Engineer: The target is an archaeal thioredoxin-like fold domain-containing protein: MKIEVLVIGCAKCKRLERNIEQALQELGMEEEIERIEDIEEIKKRGTMRVPILYINGEMKAVGMVPSVEDIKAMLTSASG

The starting nanobody is: EVQLVESGGGLVKPGGSLRLSCAASGFTLDGSNTFWFRQAPGKEREFVSAIFDDGGTHYADSVKGRFTISRDNAKNSLYLQMNSLRAEDTAVYYCVTTAFGPYSESEYWGQGTLVTVSS

Backbone model:
Amino acid sequence: MKIEVLVIGCAKCKRLERNIEQALQELGMEEEIERIEDIEEIKKRGTMRVPILYINGEMKAVGMVPSVEDIKAMLTSASG
Amino acid sequence: EVQLVESGGGLVKPGGSLRLSCAASGFTLDGSNTFWFRQAPGKEREFVSAIFDDGGTHYADSVKGRFTISRDNAKNSLYLQMNSLRAEDTAVYYCVTTAFGPYSESEYWGQGTLVTVSS
């Protein structure tokens, strides 16, 4: 499982990272989160609507912060 | 309709200062991520500075300590204070925001304002 976040240090970005960490902890999962923090690299991805969450290359959230429970559902679906 | 209009560009000597302005309409800058980018002749657009939804700021290494981004929510305007200008700062400077509509735009750019730093 590959978890990528496109983040630039904004408040929503920080909240997304916290929610992912909490979701992983609550599921007992030890996955690494790959952070892409370079604004120019993010722009090359076609949008600067951060934060953006990818799981296994699939865009799960754009410009918003899913709840911990929503992220847990996404992680469970990607594992099973 | 989202519109961004830059102003304040001009000719300035090395070591001088300029203040760029970006007037926004069609959306509220407060709570938005907004950016300054620049494009030198013959080069690609490059990041200069950002002010985030919460007011936090970020700067490219090349301008850190010389440029200050700010936002005036009452005037719905973004500013870039440029001090200690150098010849390599010569570029067209663009104000940029991410679109907040559900699907129509990922980012919006103003027309740009030319800054020339020359003796």
């Amino acid at each position: 499982m590959k978890i990528e976040v496109l983040v630039i240090g904004c408040a929503k970005c920080k909240r997304l990272e916290r929610n992912i960490e909490q979701a992983l902890q609550e599921l007992g999962m030890e996955e690494e989160i790959e952070r892409i923090e370079d604004i120019e690299e993010i722009k090359k991805r076609g949008t600067m609507r951060v934060p953006i969450l990818y799981i296994n290359g699939e865009m799960k959230a754009v410009g918003m912060v899913p709840s911990v429970e929503d992220i847990k559902a996404m992680l469970t679906s990607a594992s099973g | 309709e989202v519109q961004l209009v830059e102003s304040g560009g001009g000719l300035v000597k090395p070591g001088g200062s300029l203040r760029l302005s970006c007037a926004a309409s069609g959306f509220t800058l407060d709570g938005s991520n907004t950016f300054w980018f620049r494009q030198a002749p013959g080069k690609e657009r490059e990041f200069v500075s950002a002010i985030f939804d919460d007011g936090g700021t970020h700067y490219a290494d090349s301008v850190k300590g010389r440029f200050t981004i700010s936002r005036d929510n009452a005037k719905n305007s973004l500013y870039l204070q440029m001090n200690s200008l150098r010849a390599e700062d010569t570029a067209v400077y663009y104000c940029v925001t991410t679109a907040f509509g559900p699907y129509s735009e990922s980012e919006y750019w103003g027309q740009g304002t030319l800054v020339t730093v020359s003796s």

Analyst: Every structure and outcome here is a computed prediction, not a measurement.

Engineer: With each chain numbered sequentially, the binder's CDR1 Asn33 grazes target Ile8, Cys10 and Val50. Is p.Asn33Val a downgrade from this starting template?

Analyst: Yes, a large predicted downgrade, with no reliable placement on the target. Valine's branching may fit poorly here. The template changes only when a variant beats it.

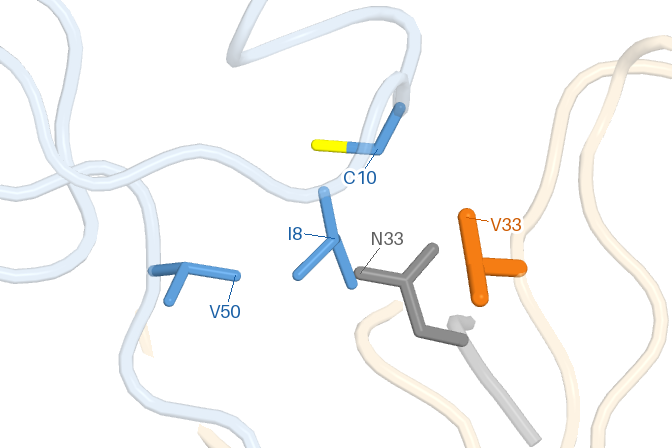
The p.Asn33Val edit, with the old side chain gray, the new one orange, and target Ile8, Cys10 and Val50 blue. These views use one predicted model apiece and draw its polar contacts as dashes; the text goes by what most predictions agree on, which may be fewer bonds.

Engineer: CDR3's Glu107 forms a salt bridge with target Lys43 and rests against Met48. Would binding suffer with p.Glu107Arg?

Analyst: Yes, predicted binding suffers, and the pose becomes uncertain. Arginine probably replaces attraction to the lysine with repulsion.

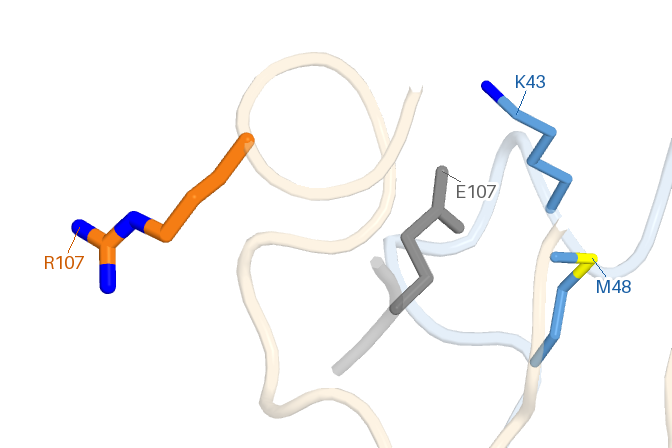
The p.Glu107Arg variant on the template's pose, beside target Lys43 and Met48.

Engineer: CDR2's Asp54 touches target Ala11, and CDR3's Thr98 lies against target Met48 and Arg49. Does p.Asp54Trp/p.Thr98Trp retain, exceed or fall short of the template's binding?

Analyst: It is predicted to fall far short, with no convincing complex. The bulky rings may crowd the interface, though neither edit can be blamed alone.

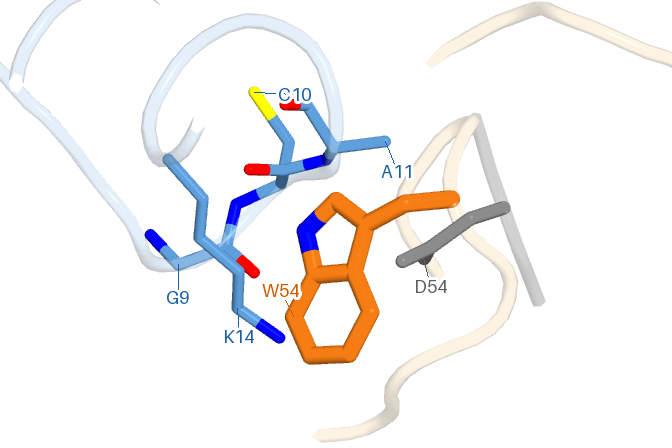
The p.Asp54Trp edit on the template's pose, near target Gly9, Cys10, Ala11 and Lys14.

Engineer: CDR2's Asp53 hydrogen-bonds to the backbone of target Ala11. Is p.Asp53Ile deleterious?

Analyst: Yes, severely so in the prediction, which settles on no pose. Isoleucine's side chain cannot hydrogen-bond, probably leaving that backbone without a partner.

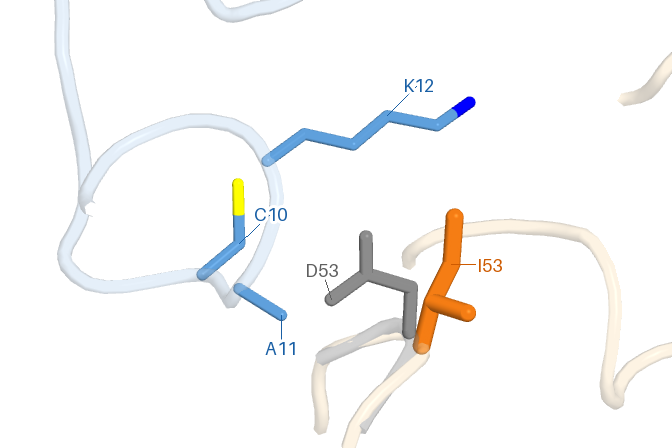
The p.Asp53Ile variant on the template's pose, with target Cys10, Ala11 and Lys12.

Engineer: CDR1's Phe35 nestles against target Ile8 and Met48. Is p.Phe35Val harmful or helpful?

Analyst: Very harmful, the prediction suggests. No dependable pose emerges, perhaps because valine is too short to bridge those hydrophobic side chains.

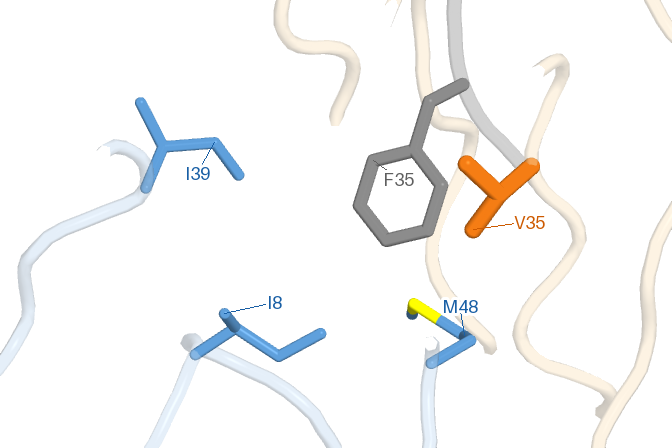
The p.Phe35Val edit with target Ile8, Ile39 and Met48.

Engineer: What does p.Asp53Val do to affinity, given that aspartate's bond to the target's Ala11 backbone?

Analyst: It sharply reduces predicted affinity and leaves the placement unresolved. Valine is smaller than isoleucine but likely has the same problem of being nonpolar.

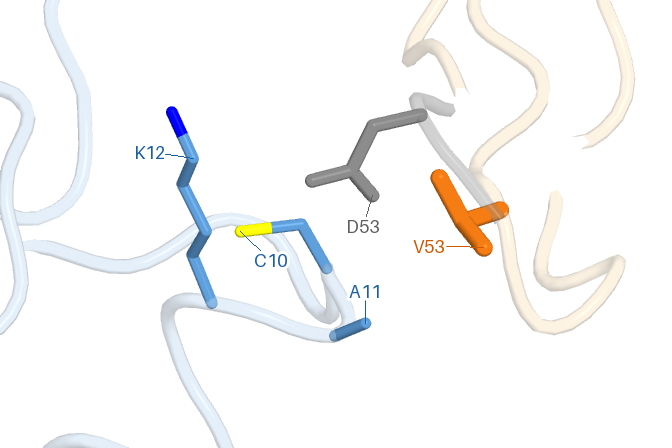
The p.Asp53Val edit beside target Cys10, Ala11 and Lys12.

Engineer: CDR3's Val96 only brushes target Met48. Should p.Val96Pro count as a downgrade?

Analyst: Yes, a predicted downgrade, without a trustworthy pose. So faint a contact explains little, but proline may distort the base of the loop.

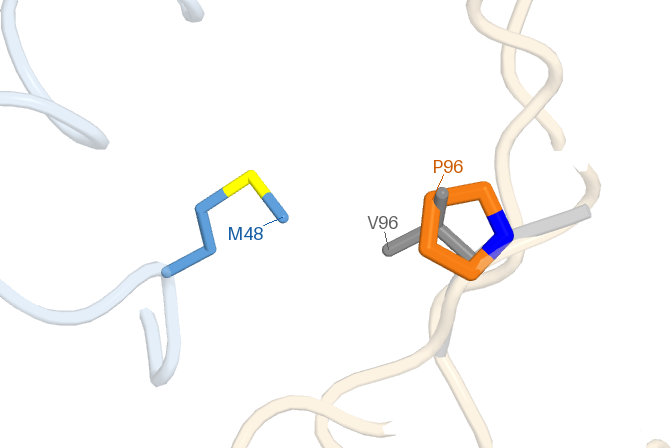
The p.Val96Pro variant on the template's pose, near target Met48.

Engineer: Would binding suffer with p.Asn33Asp, where the asparagine skims target Ile8, Cys10 and Val50?

Analyst: Yes, modelled binding suffers, though less than with valine, and the placement is uncertain. Aspartate keeps the shape, but its charge may be costly among nonpolar neighbors.

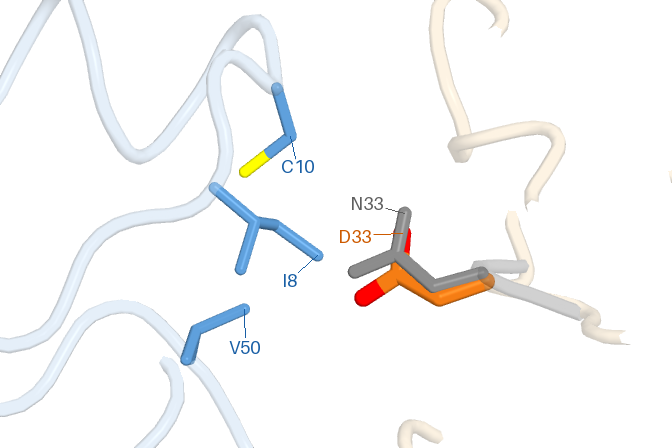
The p.Asn33Asp variant on the template's pose, with target Ile8, Cys10 and Val50.

Engineer: With p.Asp53Glu, the side chain bonded to the target's Ala11 backbone grows by one carbon. Does that retain, exceed or fall short of the template's binding?

Analyst: It falls far short in the prediction, with no settled pose. Charge alone is apparently insufficient; the bond probably depends on aspartate's exact reach.

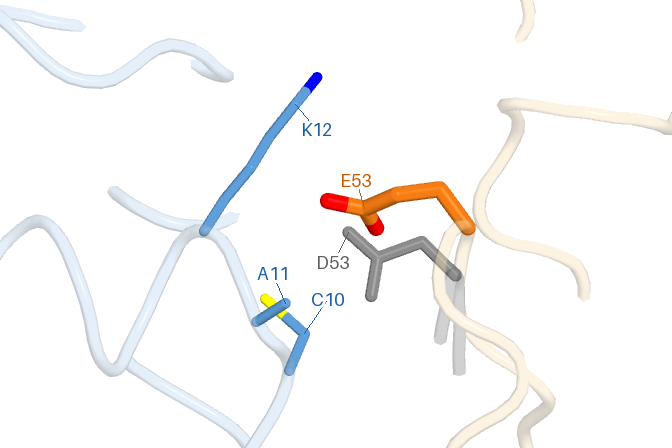
The p.Asp53Glu edit with target Cys10, Ala11 and Lys12.

Engineer: Binder Glu107 pairs with target Lys43 and touches Met48. Is p.Glu107Val deleterious?

Analyst: Yes, it is predicted to be deleterious, with no clear pose. Since both valine and arginine lose ground, the carboxylate probably matters.

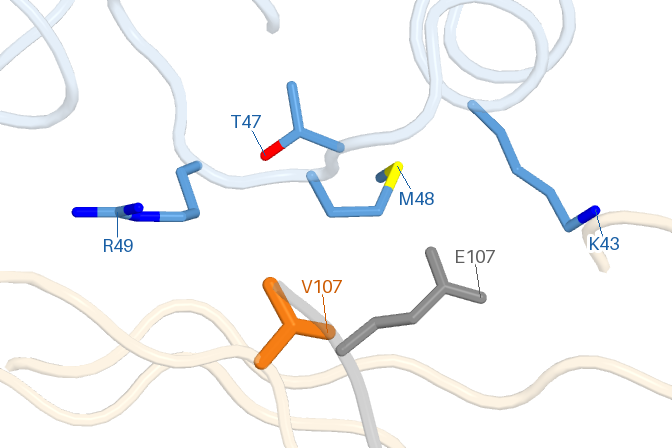
The p.Glu107Val edit near target Lys43, Thr47, Met48 and Arg49.

Engineer: Is p.Asn33Phe/p.Asp53Ile harmful or helpful? The asparagine lightly meets target Ile8, Cys10 and Val50, while the aspartate bonds to Ala11's backbone.

Analyst: Very harmful, going by the prediction, and no credible complex appears. The isoleucine edit is already very damaging alone, so this says little about phenylalanine.

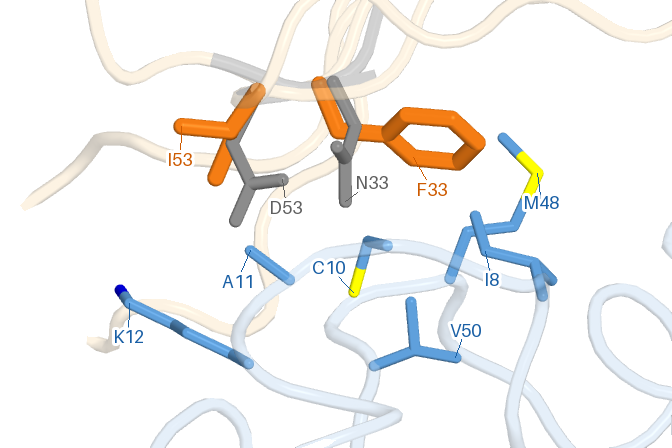
The p.Asn33Phe/p.Asp53Ile variant on the template's pose, with target Ile8, Cys10, Ala11, Lys12, Met48 and Val50.

Engineer: What does p.Asp53Asn do to affinity? It puts an amide where the carboxylate meets the target's Ala11 backbone.

Analyst: It greatly reduces computed affinity, and the pose is unreliable. Asparagine has nearly the same shape and can hydrogen-bond, so the site seems to need negative charge as well as the proper length.

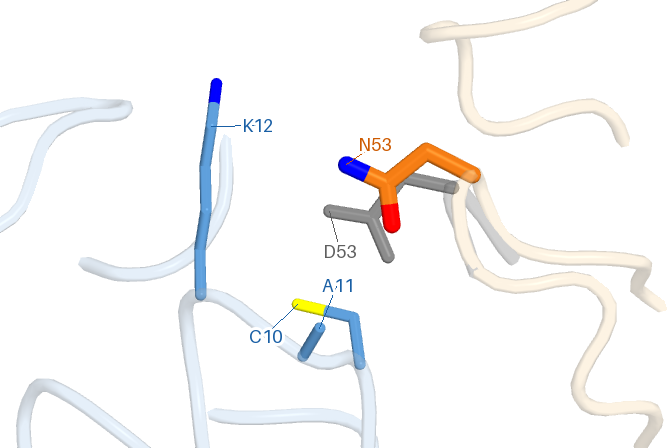
The p.Asp53Asn variant on the template's pose, beside target Cys10, Ala11 and Lys12.

Engineer: Back at the binder's glancing contact with target Ile8, Cys10 and Val50, is p.Asn33Ile a downgrade?

Analyst: Yes, a large predicted downgrade, again without a firm placement. Isoleucine branches close to the backbone, as valine does. Despite its nonpolar neighbors, this position seems to prefer asparagine's shape and polarity, perhaps to support the loop.

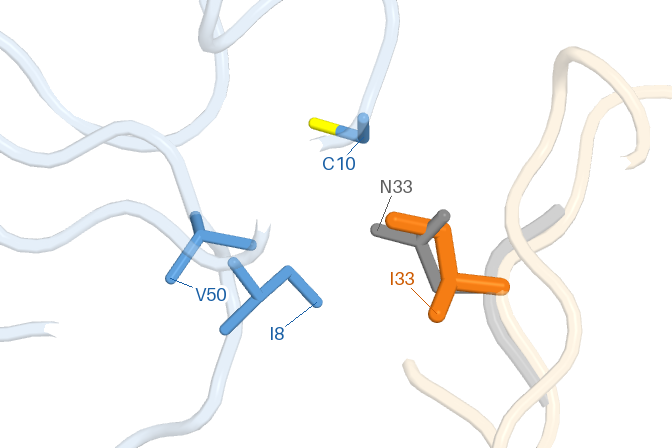
The p.Asn33Ile variant on the template's pose, with target Ile8, Cys10 and Val50.

Engineer: CDR2's Phe52 lies across target Ile8, Gly9 and Cys10. Would binding suffer with p.Phe52Leu?

Analyst: No, predicted binding actually improves, and this becomes the template. Leucine keeps the Ile8 and Cys10 contacts but leaves Gly9. Binder His58 gains a hydrogen bond to the target's Ile8 backbone, while binder Glu107 loses its contact with target Met48. The smaller hydrophobic side chain may let CDR2 settle more snugly.

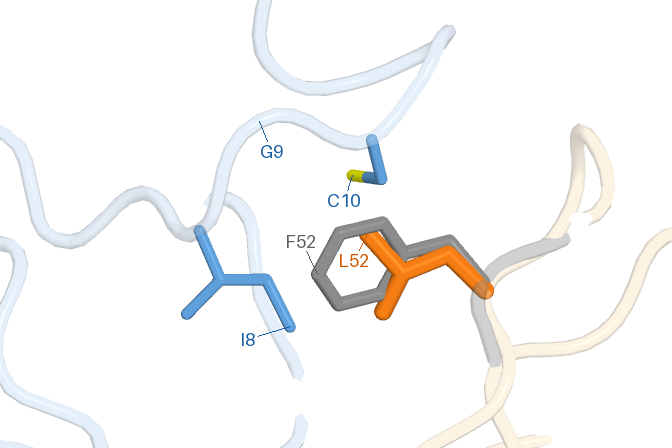
The p.Phe52Leu edit with target Ile8, Gly9 and Cys10.

Engineer: Binder Phe35 touches target Ile8 and Met48, and binder Thr98 touches target Met48 and Arg49. How does p.Phe35Trp/p.Thr98Arg compare with the new template?

Analyst: Its modelled binding falls far short, with no dependable pose. Tryptophan may be too large, or arginine may repel Arg49; the two effects cannot be separated.

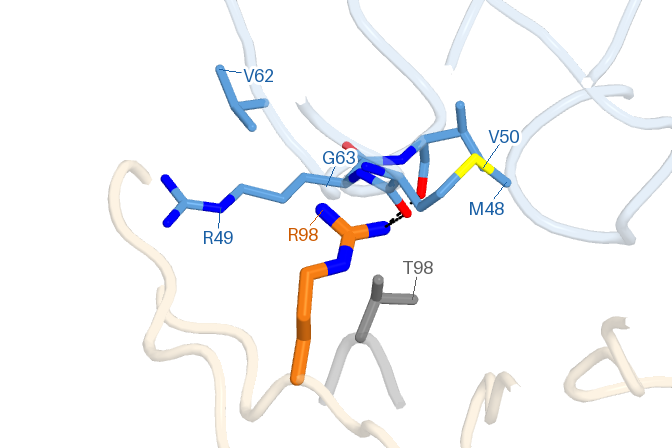
The p.Thr98Arg edit near target Met48, Arg49, Val50, Val62 and Gly63.

Engineer: In this template, binder Asp53 rests against target Cys10 and Ala11 and hydrogen-bonds to the backbones of Ala11 and Lys12. Is p.Asp53Lys deleterious?

Analyst: Yes, strongly so in the prediction, and the placement is unresolved. A long, positive side chain is probably a poor partner for backbone NH groups, especially beside the target's own lysine.

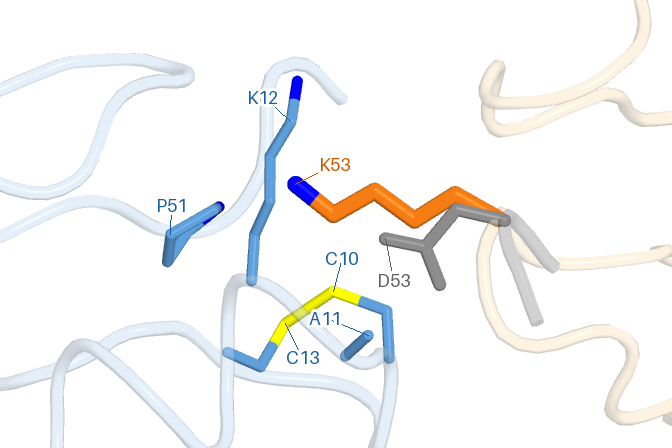
The p.Asp53Lys variant on the template's pose, with target Cys10, Ala11, Lys12, Cys13 and Pro51.

Engineer: In CDR3, Thr98 sits against target Met48 and Arg49, while Glu105 has no consistent target contact. Is p.Thr98Val/p.Glu105Ser harmful or helpful?

Analyst: Helpful, the prediction suggests, and both edits join the template. Val98 keeps threonine's contacts. Ser105 hydrogen-bonds to target Arg49 through both its backbone and its side chain, and it touches target Gly63 and bonds to that backbone too. Serine's compact hydroxyl likely suits this loop surface, and valine may suit the nonpolar Met48, but neither edit can take the credit alone.

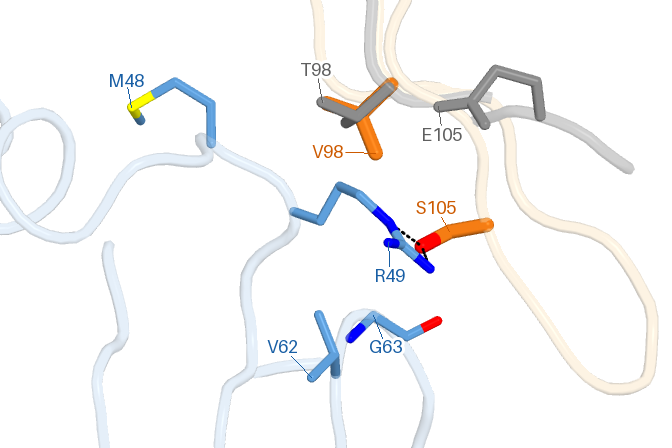
The p.Thr98Val/p.Glu105Ser edits, with the previous binder laid onto the new pose, near target Met48, Arg49, Val62 and Gly63.

Engineer: With that serine bonded to target Arg49 and Gly63, what does p.Ser105Asp do to affinity?

Analyst: It sharply reduces predicted affinity. Aspartate keeps the backbone bond to Arg49 and still touches Gly63, but the other two hydrogen bonds disappear. Binder Asp53 also loses a salt bridge to target Lys12, binder Phe100 parts from that lysine, and binder Glu107 stops resting against Arg49. Aspartate cannot donate a hydrogen bond as a hydroxyl does, and the mismatch may shift the loop, despite the nearby positive charge.

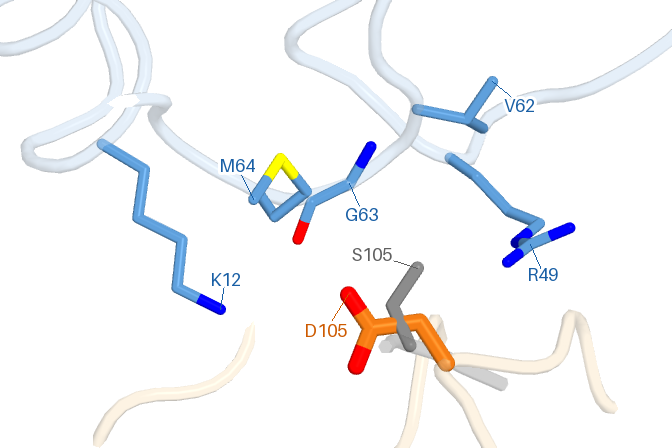
The p.Ser105Asp edit with target Lys12, Arg49, Val62, Gly63 and Met64.

Engineer: CDR3's Phe100 leans on target Lys12 and Gly63. Is p.Phe100Tyr a downgrade?

Analyst: No, it is a predicted upgrade and becomes the template. Tyrosine keeps both contacts and adds a hydrogen bond to the backbone of target Val50. The backbone of binder Gly31 also gains a bond to target Lys12. The added hydroxyl probably reaches a polar partner without disturbing the ring's fit.

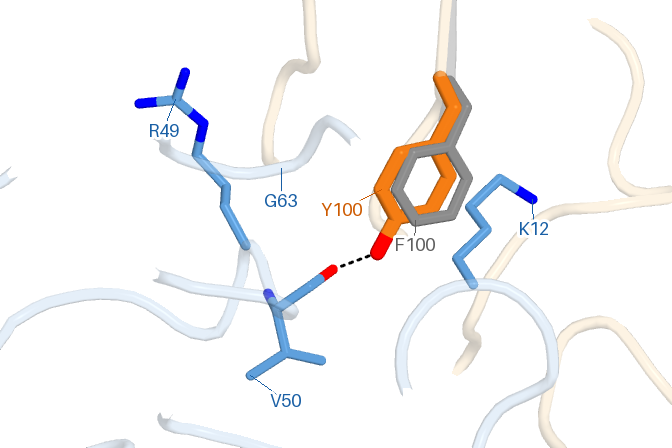
The p.Phe100Tyr edit beside target Lys12, Arg49, Val50 and Gly63.

Engineer: Which variant ranks highest overall?

Analyst: The one carrying p.Phe52Leu/p.Thr98Val/p.Phe100Tyr/p.Glu105Ser, which ranks far above the start and has a confidently predicted interface: EVQLVESGGGLVKPGGSLRLSCAASGFTLDGSNTFWFRQAPGKEREFVSAILDDGGTHYADSVKGRFTISRDNAKNSLYLQMNSLRAEDTAVYYCVTVAYGPYSSSEYWGQGTLVTVSS

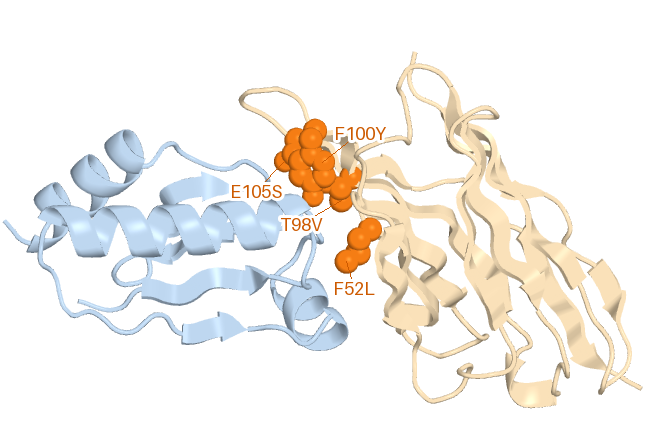
The whole final complex, with the target pale blue, the binder pale orange, and the side chains that differ from the start as orange spheres.

Engineer: What does this target want from a binder?

Analyst: The predictions favor a hydrophobic center with closely fitted polar contacts around it. Binder Phe35, Leu52 and Val98 cover the target's Ile8, Cys10 and Met48, with a ring preferred over valine at 35 and leucine over a ring at 52. Framework Phe37, Phe47 and Trp109 extend the contact across the target helix bearing Ile39, Glu40 and Lys43, though no variant probes them.

Among the binder's polar positions, they favor aspartate at 53 for the target's Ala11 and Lys12 backbone, ahead of every replacement tried. They also favor asparagine at 33, hydroxyls at 100 and 105 for the backbones of target Val50 and Gly63, and glutamate at 107, which in the final design bonds to target Thr47 and the Met48 backbone instead of Lys43.

They argue against branched hydrophobic residues at 33, 53 and 107, aspartate at 33 or 105, positive charge at 53 or 107, and proline at 96. Bulky residues at 98 also look risky, although that evidence comes only from paired edits.